# Designing a minibinder against an MmcQ/YjbR family protein

The target was an MmcQ/YjbR family DNA-binding protein from Betaproteobacteria.

Target sequence: MLSRSAARKILLALPDTSEGAHMGHPDFRVGNRIFASLAPGKKPVAVVKLSAANQTALLTMDPDAYSLNGWSRMGWTNVHLDKTTPTRFRTLAQESWSAVASAPRRA

Starting binder: SQEFRDRLEDIQIVWGVHAMPDLPLETRFKISDLMEEMFTEEKLKMDADELLDEFVKKLETKYGVKVSEELREKIRKLIKYLKKKLQ

In silico complex, binder last:
Amino acid sequence: MLSRSAARKILLALPDTSEGAHMGHPDFRVGNRIFASLAPGKKPVAVVKLSAANQTALLTMDPDAYSLNGWSRMGWTNVHLDKTTPTRFRTLAQESWSAVASAPRRA
Amino acid sequence: SQEFRDRLEDIQIVWGVHAMPDLPLETRFKISDLMEEMFTEEKLKMDADELLDEFVKKLETKYGVKVSEELREKIRKLIKYLKKKLQ
């Protein structure tokens, strides 16, 4: 179980990370590109960018904790925060941050 | 330009997390595909209501997606935001 507030703290602890917003919805950025966003609600959701291999593995192992969205073919993956742990989310946040920080732009 | 496509992508991902949680996954893919096709630098110069009408018509005719009044309004708000932020 991971609260939205705890997830936000994990995201902001990553190097060179800033918080922004679009249409009143928060996002988290490195190099002026988003690597995560947080949706509010009773069942809070984060979206992060994962490799195709890790996305597939997570969806297979735990389809209650992970789900797809319209941008998942590019690696974007929903993390249901009430179904994950701080340790697991930190790893996923680091993967997303690294993918976005190290790539100038992926086709 | 690549900067335009990067900024557009970021806005659409944030929007999509909040706007489409109750839609079937296949429908969400169809919407994102059409956004990639139609939300170009040139098309965003169109009147917002004209672009919205064209987008909804193509979603219904090409993809067979029934667009509710709620979804239509969410897309309208996105178009207006994109025009403001990317123009």

Every verdict on binding is a prediction from a modelled interface, with structures and outcomes computed rather than measured.

## Step 1: V14P

By the model's reckoning, the V14P variant was a far weaker binder than the starting design. In the binder's first helix, V14 had rested against the target's H22, H25 and D27. With proline there, the binder could not be placed reliably on the target. Proline lacks the backbone NH needed for a helical hydrogen bond, so it probably distorted the helix. The starting design remained the current lead.

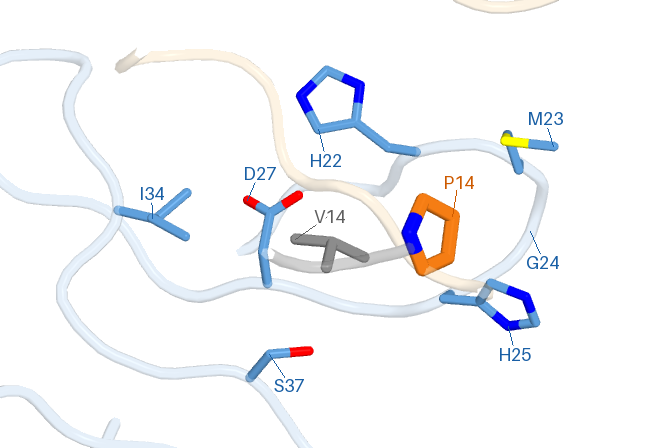
V14P laid onto the earlier design's pose, with the old side chain in gray, the new one in orange, and target residues including H22, H25 and D27 in blue. Throughout, dashed lines are the polar contacts of just the one model drawn; some don't hold up in repeat predictions, and the text doesn't count them.

## Step 2: F29E and S32A

Against the current lead, F29E with S32A won on predicted binding. Both sit in the binder's second helix. F29 had leaned on the target's G70 and R73, which glutamate only grazed. Alanine gave up the serine's hydrogen bond to the G70 backbone but stayed against target G70 and W71.

Elsewhere, binder E9 gained a hydrogen bond to target W76, and binder I13 reached target V47. Alanine favors helices and suits an aromatic neighbor, though this step alone could not separate the mutations. Both were carried forward.

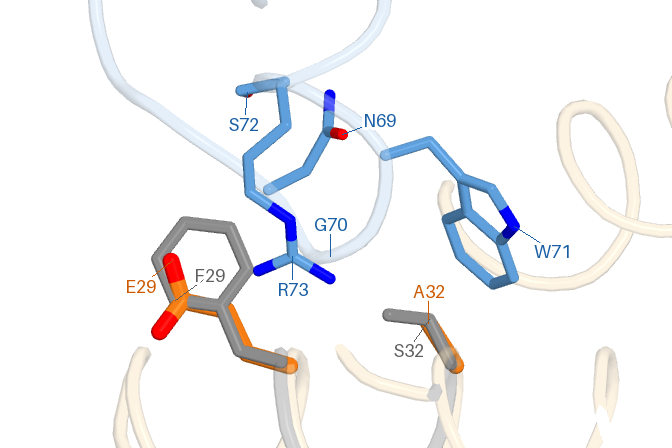
F29E and S32A beside the target stretch from N69 to R73.

## Step 3: V17Y

Checked in silico, V17Y looked like a wash. The first-helix valine had touched target V47, whereas the longer tyrosine reached target A39, V45 and N78. Binder E9 gained a salt bridge to target K49, but binder D10, I13 and V14 all lost some packing. The gains and losses may have cancelled out, and valine stayed.

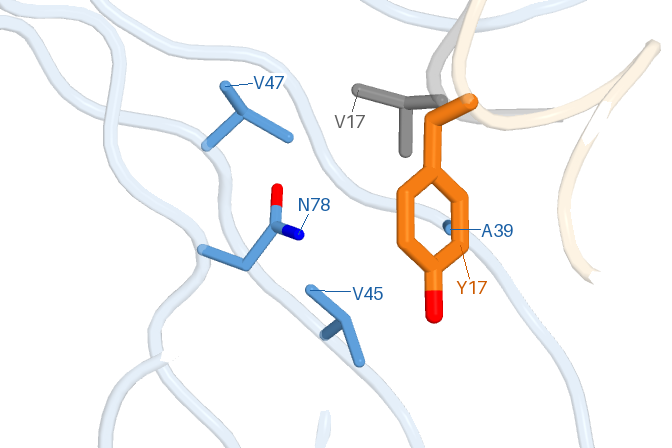
V17Y among target residues A39, V45, V47 and N78.

## Step 4: Y81L

In the predictions, Y81L behaved as a severely compromised binder. From the binder's fifth helix, Y81 had hydrogen-bonded to target H22 and lain against both H22 and M23. Leucine held on to M23 alone. It has neither the ring nor the hydroxyl of tyrosine, so losing H22 was a plausible cause. The mutation was dropped.

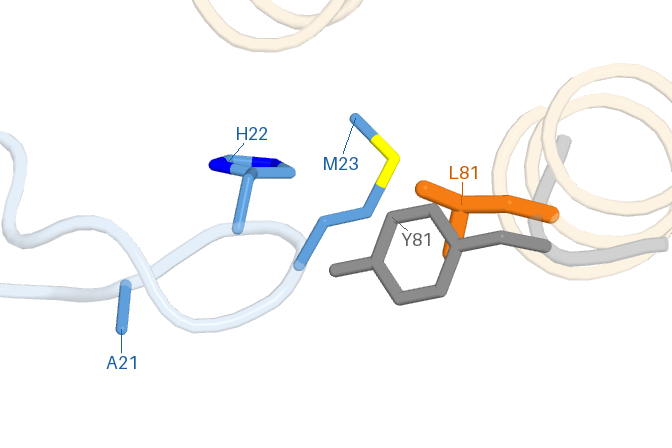
Y81L next to target residues A21, H22 and M23.

## Step 5: K85G

With K85G in the binder, the complex was expected to be far less stable. This fifth-helix lysine had only brushed target H22, and glycine made no lasting contact. That small local change hardly explained so large a drop. Glycine may have loosened the helix, and more distant contacts did disappear, including the hydrogen bond from binder E9 to target W76. Lysine was kept.

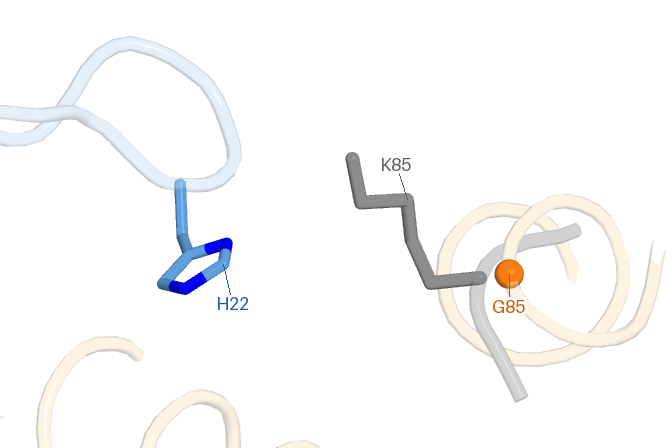
K85G shown with target residue H22.

## Step 6: Q12P

The model rated Q12P a much weaker binder than the current lead. Binder Q12 had sat against target W71, but the proline variant found no dependable binding arrangement. As at position 14, proline probably disrupted the first helix, which supplied much of the binding surface. The current lead stood.

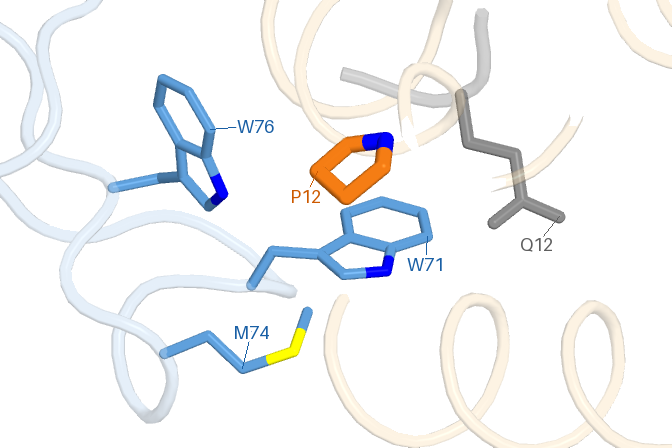
Q12P near target residues W71, M74 and W76.

## Step 7: G16Y and L25W

Set against the current lead, G16Y with L25W lost heavily on modelled binding. In the first helix, binder G16 had scarcely met target W71, while tyrosine pressed on both W71 and N69. In the second helix, tryptophan only skimmed target L68 and N69, where leucine had fitted closely.

Binder M20 also lost target W71, and binder R28 lost its hydrogen bond to the target's L68 backbone. The added bulk may have pried this region apart, but neither mutation could be blamed alone. Neither was kept.

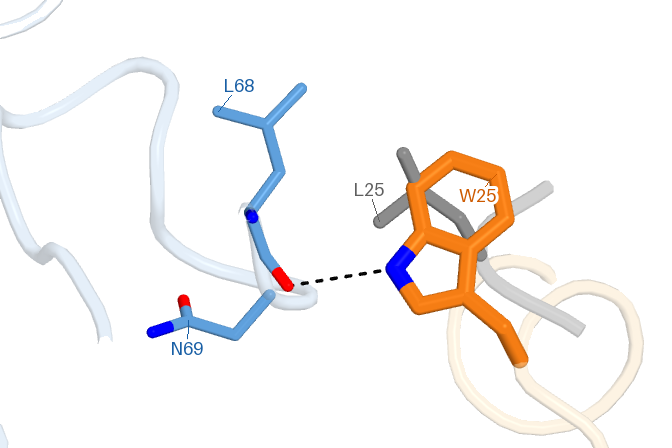
L25W beside target residues L68 and N69.

## Step 8: D6S and L25R

In silico, D6S with L25R looked like a downgrade. Serine in the first helix still touched target R33 but could not replace the aspartate's salt bridge, and binder E9 lost its bridge to R33 too. Arginine at binder position 25 kept target L68 but let go of N69. Either weaker charge pairing or a poorer fit against that loop could have been responsible, and the pair was discarded.

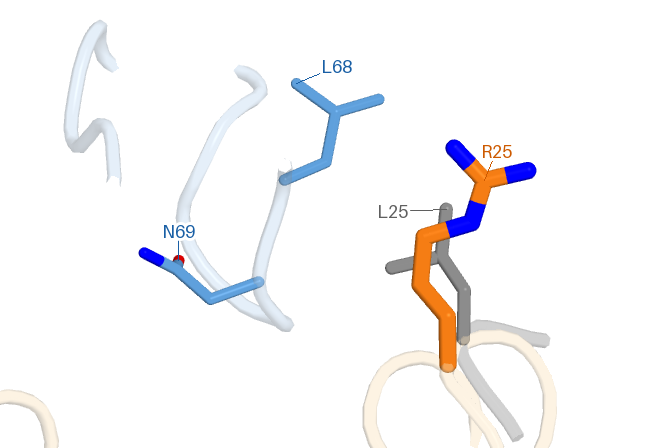
L25R with target residues L68 and N69.

## Step 9: Q12L

Variant Q12L behaved as an improved binder in the model. Both glutamine and leucine lay against target W71, but leucine's nonpolar side chain was probably the better partner for the broad indole ring. Binder E36 also gained a hydrogen bond to W71. The improvement came even though binder E9 lost its hydrogen bond to target W76 and binder I13 left target V47. Q12L joined the current lead.

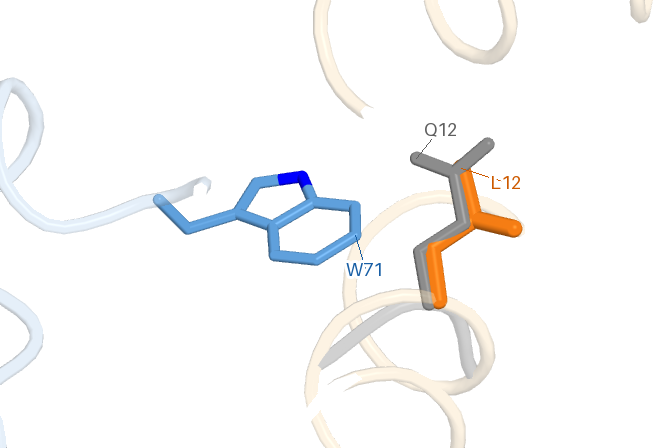
Q12L against target residue W71.

## Step 10: E29F

Given E29F, the complex was predicted to be about as stable as before. Restoring the binder's original phenylalanine brought back packing against target G70 and R73, in place of glutamate's glancing contact with N69 and G70. That extra contact bought no clear benefit, which suggested that S32A had been the useful half of step 2, although Q12L had since changed the background. E29 stayed.

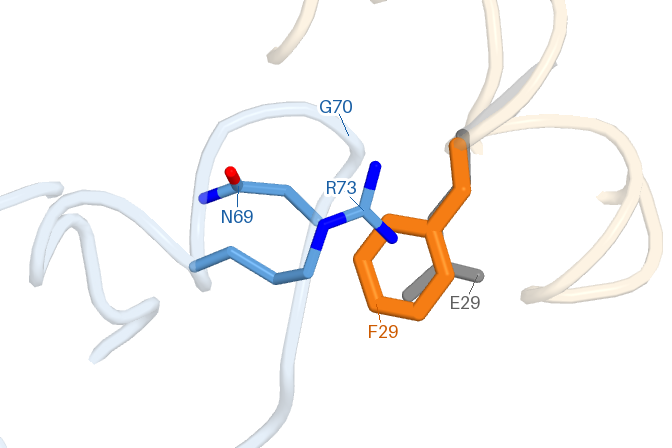
E29F alongside target residues N69, G70 and R73.

## Step 11: L12A

By the model's estimate, L12A was a weaker binder than the current lead. Alanine still reached target W71, and binder M35 now touched that ring as well, but binder E36 lost its hydrogen bond to it. A methyl group covers much less of a tryptophan than leucine does, so size seemed to matter here along with nonpolar character. Leucine was retained.

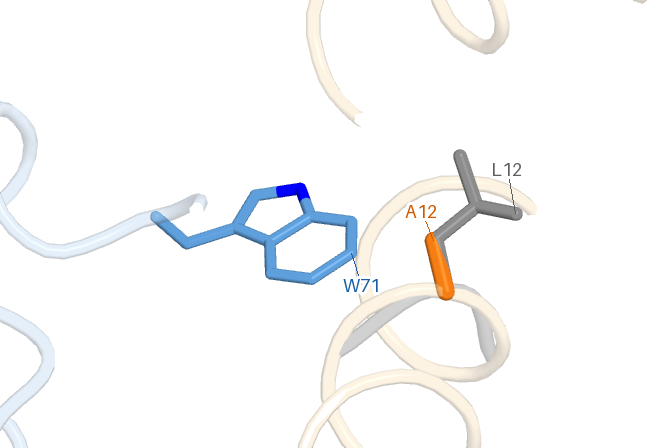
L12A next to target residue W71.

## Step 12: A32V

Against the current lead, A32V lost on predicted binding. Valine met the same target residues as alanine, G70 and W71. Farther away, binder H18 gained a hydrogen bond to target S37, while binder E9 and V14 slipped off target M74 and H25, respectively. Valine is bulkier and less comfortable in a helix, and it may have nudged the binder out of position. Alanine remained.

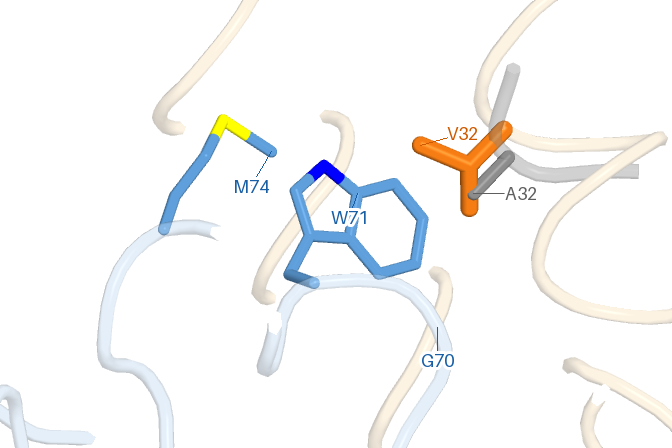
A32V among target residues G70, W71 and M74.

## Step 13: E3Y and G16V

Checked computationally, E3Y with G16V looked like a downgrade in binding. Position 3, early in the binder's first helix, had no persistent target contact with either side chain. Valine at 16 settled against target G70 and W71, where glycine had only grazed W71.

Binder H18 switched its hydrogen bond from target H25 to S37, and binder I13 lost target I34. Crowding at position 16 seemed the likelier cause, though an effect of E3Y could not be excluded. Both were dropped.

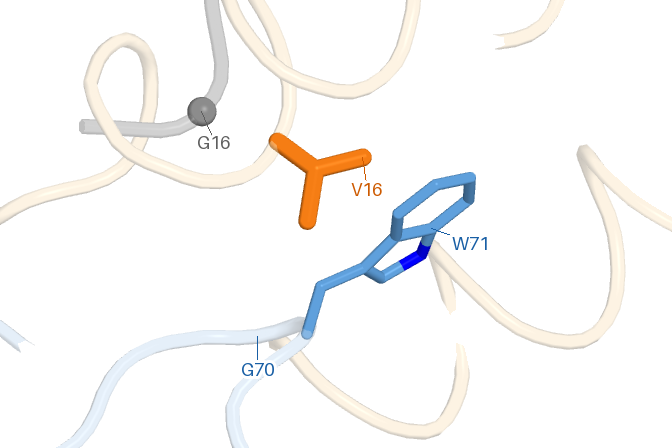
G16V beside target residues G70 and W71.

## Step 14: D6E

As modelled, D6E behaved much like the current lead. Glutamate preserved both the packing and the salt bridge with target R33, although binder E9 lost its own bridge to that arginine. Position 6 appeared to tolerate a longer side chain that kept the negative charge. With no clear gain, aspartate stayed.

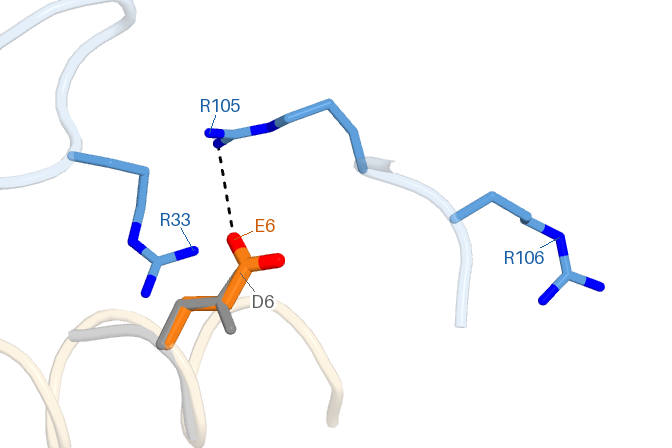
D6E with target residues R33, R105 and R106.

## Step 15: L12Y and G16I

Once the binder acquired L12Y and G16I, the computed complex was far less stable. Tyrosine kept leucine's contact with target W71, and isoleucine pressed against target G70 and W71 in place of glycine's faint touch. Binder H18 again traded its hydrogen bond to target H25 for one to S37, and binder D10 lost packing against target R33.

Enlarging both residues may have overfilled the space around W71. Every variant that replaced binder G16 had fared worse, but always alongside another mutation. The current lead was unchanged.

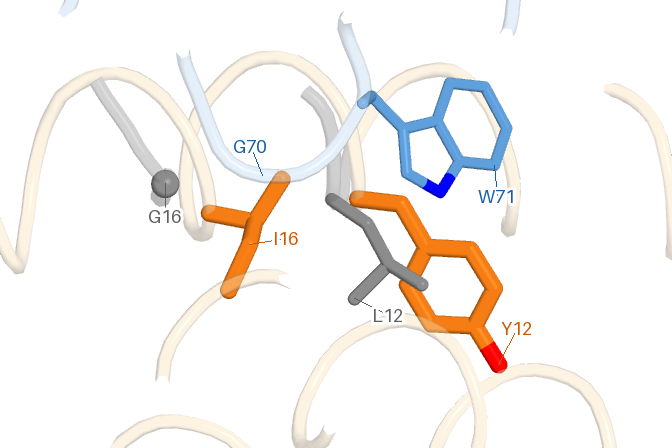
L12Y and G16I around target residues G70 and W71.

## Step 16: K77R

The model judged K77R about as good a binder as the current lead. Lysine and arginine, on the binder's fifth helix, each made only marginal contact with target M23. Swapping one long, positive side chain for another at the edge of the interface apparently changed little, and lysine was kept.

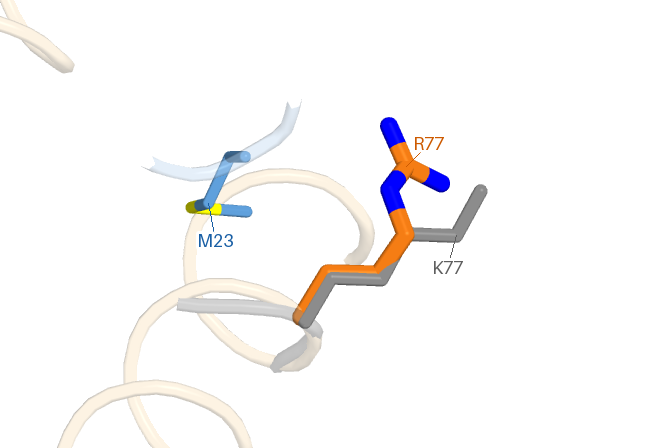
K77R near target residue M23.

## Step 17: R28Q

Compared with the current lead, R28Q came out ahead on predicted binding. From the binder's second helix, arginine had hydrogen-bonded to the backbone of target L68. Glutamine bonded instead to the backbone of target G70, right beside W71. The shorter, neutral side chain may have fitted this loop better, and it engaged a backbone that binder S32 had bonded to at the start. R28Q was carried forward.

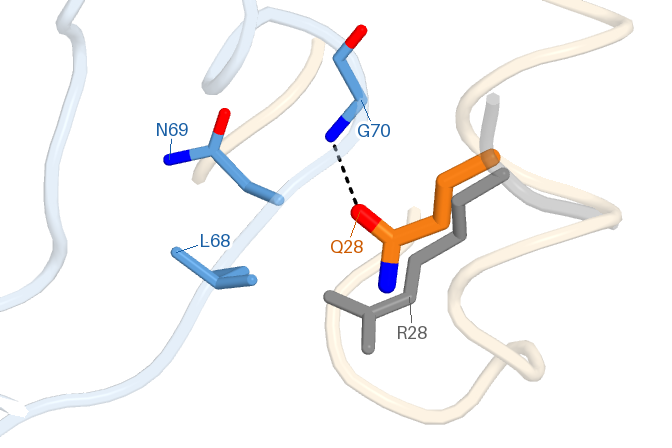
R28Q along target residues L68, N69 and G70.

## Step 18: D10S and E29K

Evaluated in silico, D10S with E29K looked like a binding downgrade. In the first helix, binder D10 had nestled against target R33 and I34, forming a salt bridge with the former and a hydrogen bond with the latter's backbone. Serine kept only the packing against I34, and binder E9 also lost its bridge to R33.

Lysine at binder position 29 still skimmed target N69 and G70 but no longer reached R73, perhaps repelled by its like charge. Losing D10 was the more obvious cost, though the mutations were not tested separately. Neither was kept.

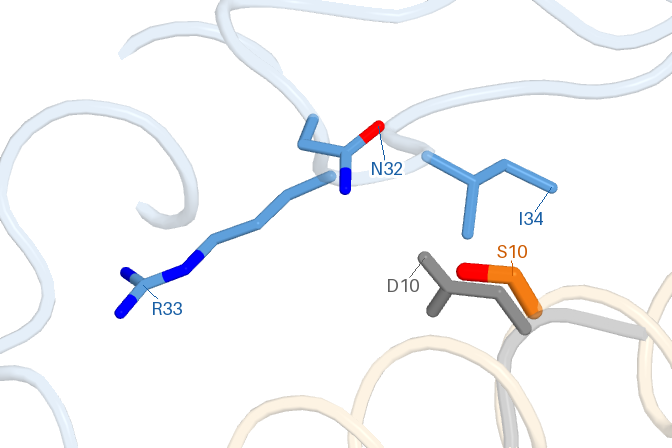
D10S beside target residues N32, R33 and I34.

## The final design

The best design was the one from step 17, carrying Q12L, R28Q, F29E and S32A. It was predicted to bind far better than the starting design, and its interface was modelled with confidence.

Final binder: SQEFRDRLEDILIVWGVHAMPDLPLETQEKIADLMEEMFTEEKLKMDADELLDEFVKKLETKYGVKVSEELREKIRKLIKYLKKKLQ

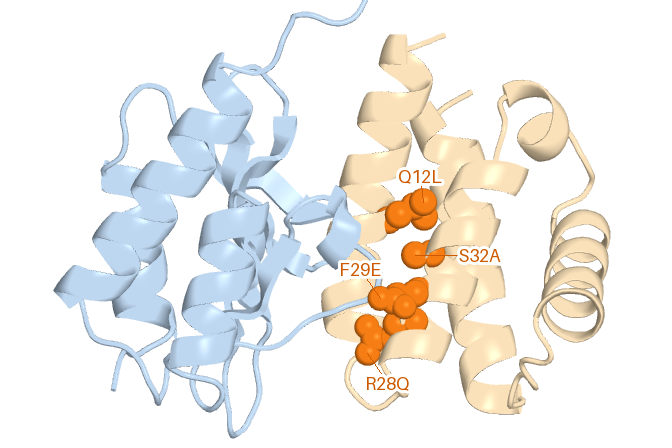
The final complex, with the target in pale blue, the binder in pale orange, and the side chains changed from the start as orange spheres.

## What this target wants from a binder

The predictions favored a close, uncrowded fit around the target's L68 to W71 loop. On the binder, that meant leucine at 12 against the tryptophan, a small alanine at 32, and glutamine at 28 to bond with the loop's backbone. Keeping G16 and L25 also looked prudent, though that evidence came only from paired mutations.

Target R33 was best met by the binder's acidic D6, E9 and D10, with glutamate equally acceptable at 6. The target's H22 to H25 stretch favored tyrosine over leucine at binder position 81, and was also engaged by binder I11, V14, W15 and H18. Binder I13 and V17 added nonpolar contacts, and positions 17, 29 and 77 each tolerated an alternative.

The predictions argued against proline in the binder's first helix, glycine at 85, valine at 32 and, less certainly, removing the acids that face target R33. Bulkier side chains often made new contacts without improving predicted binding, so the favored designs matched side-chain size to the available space and kept their helices intact.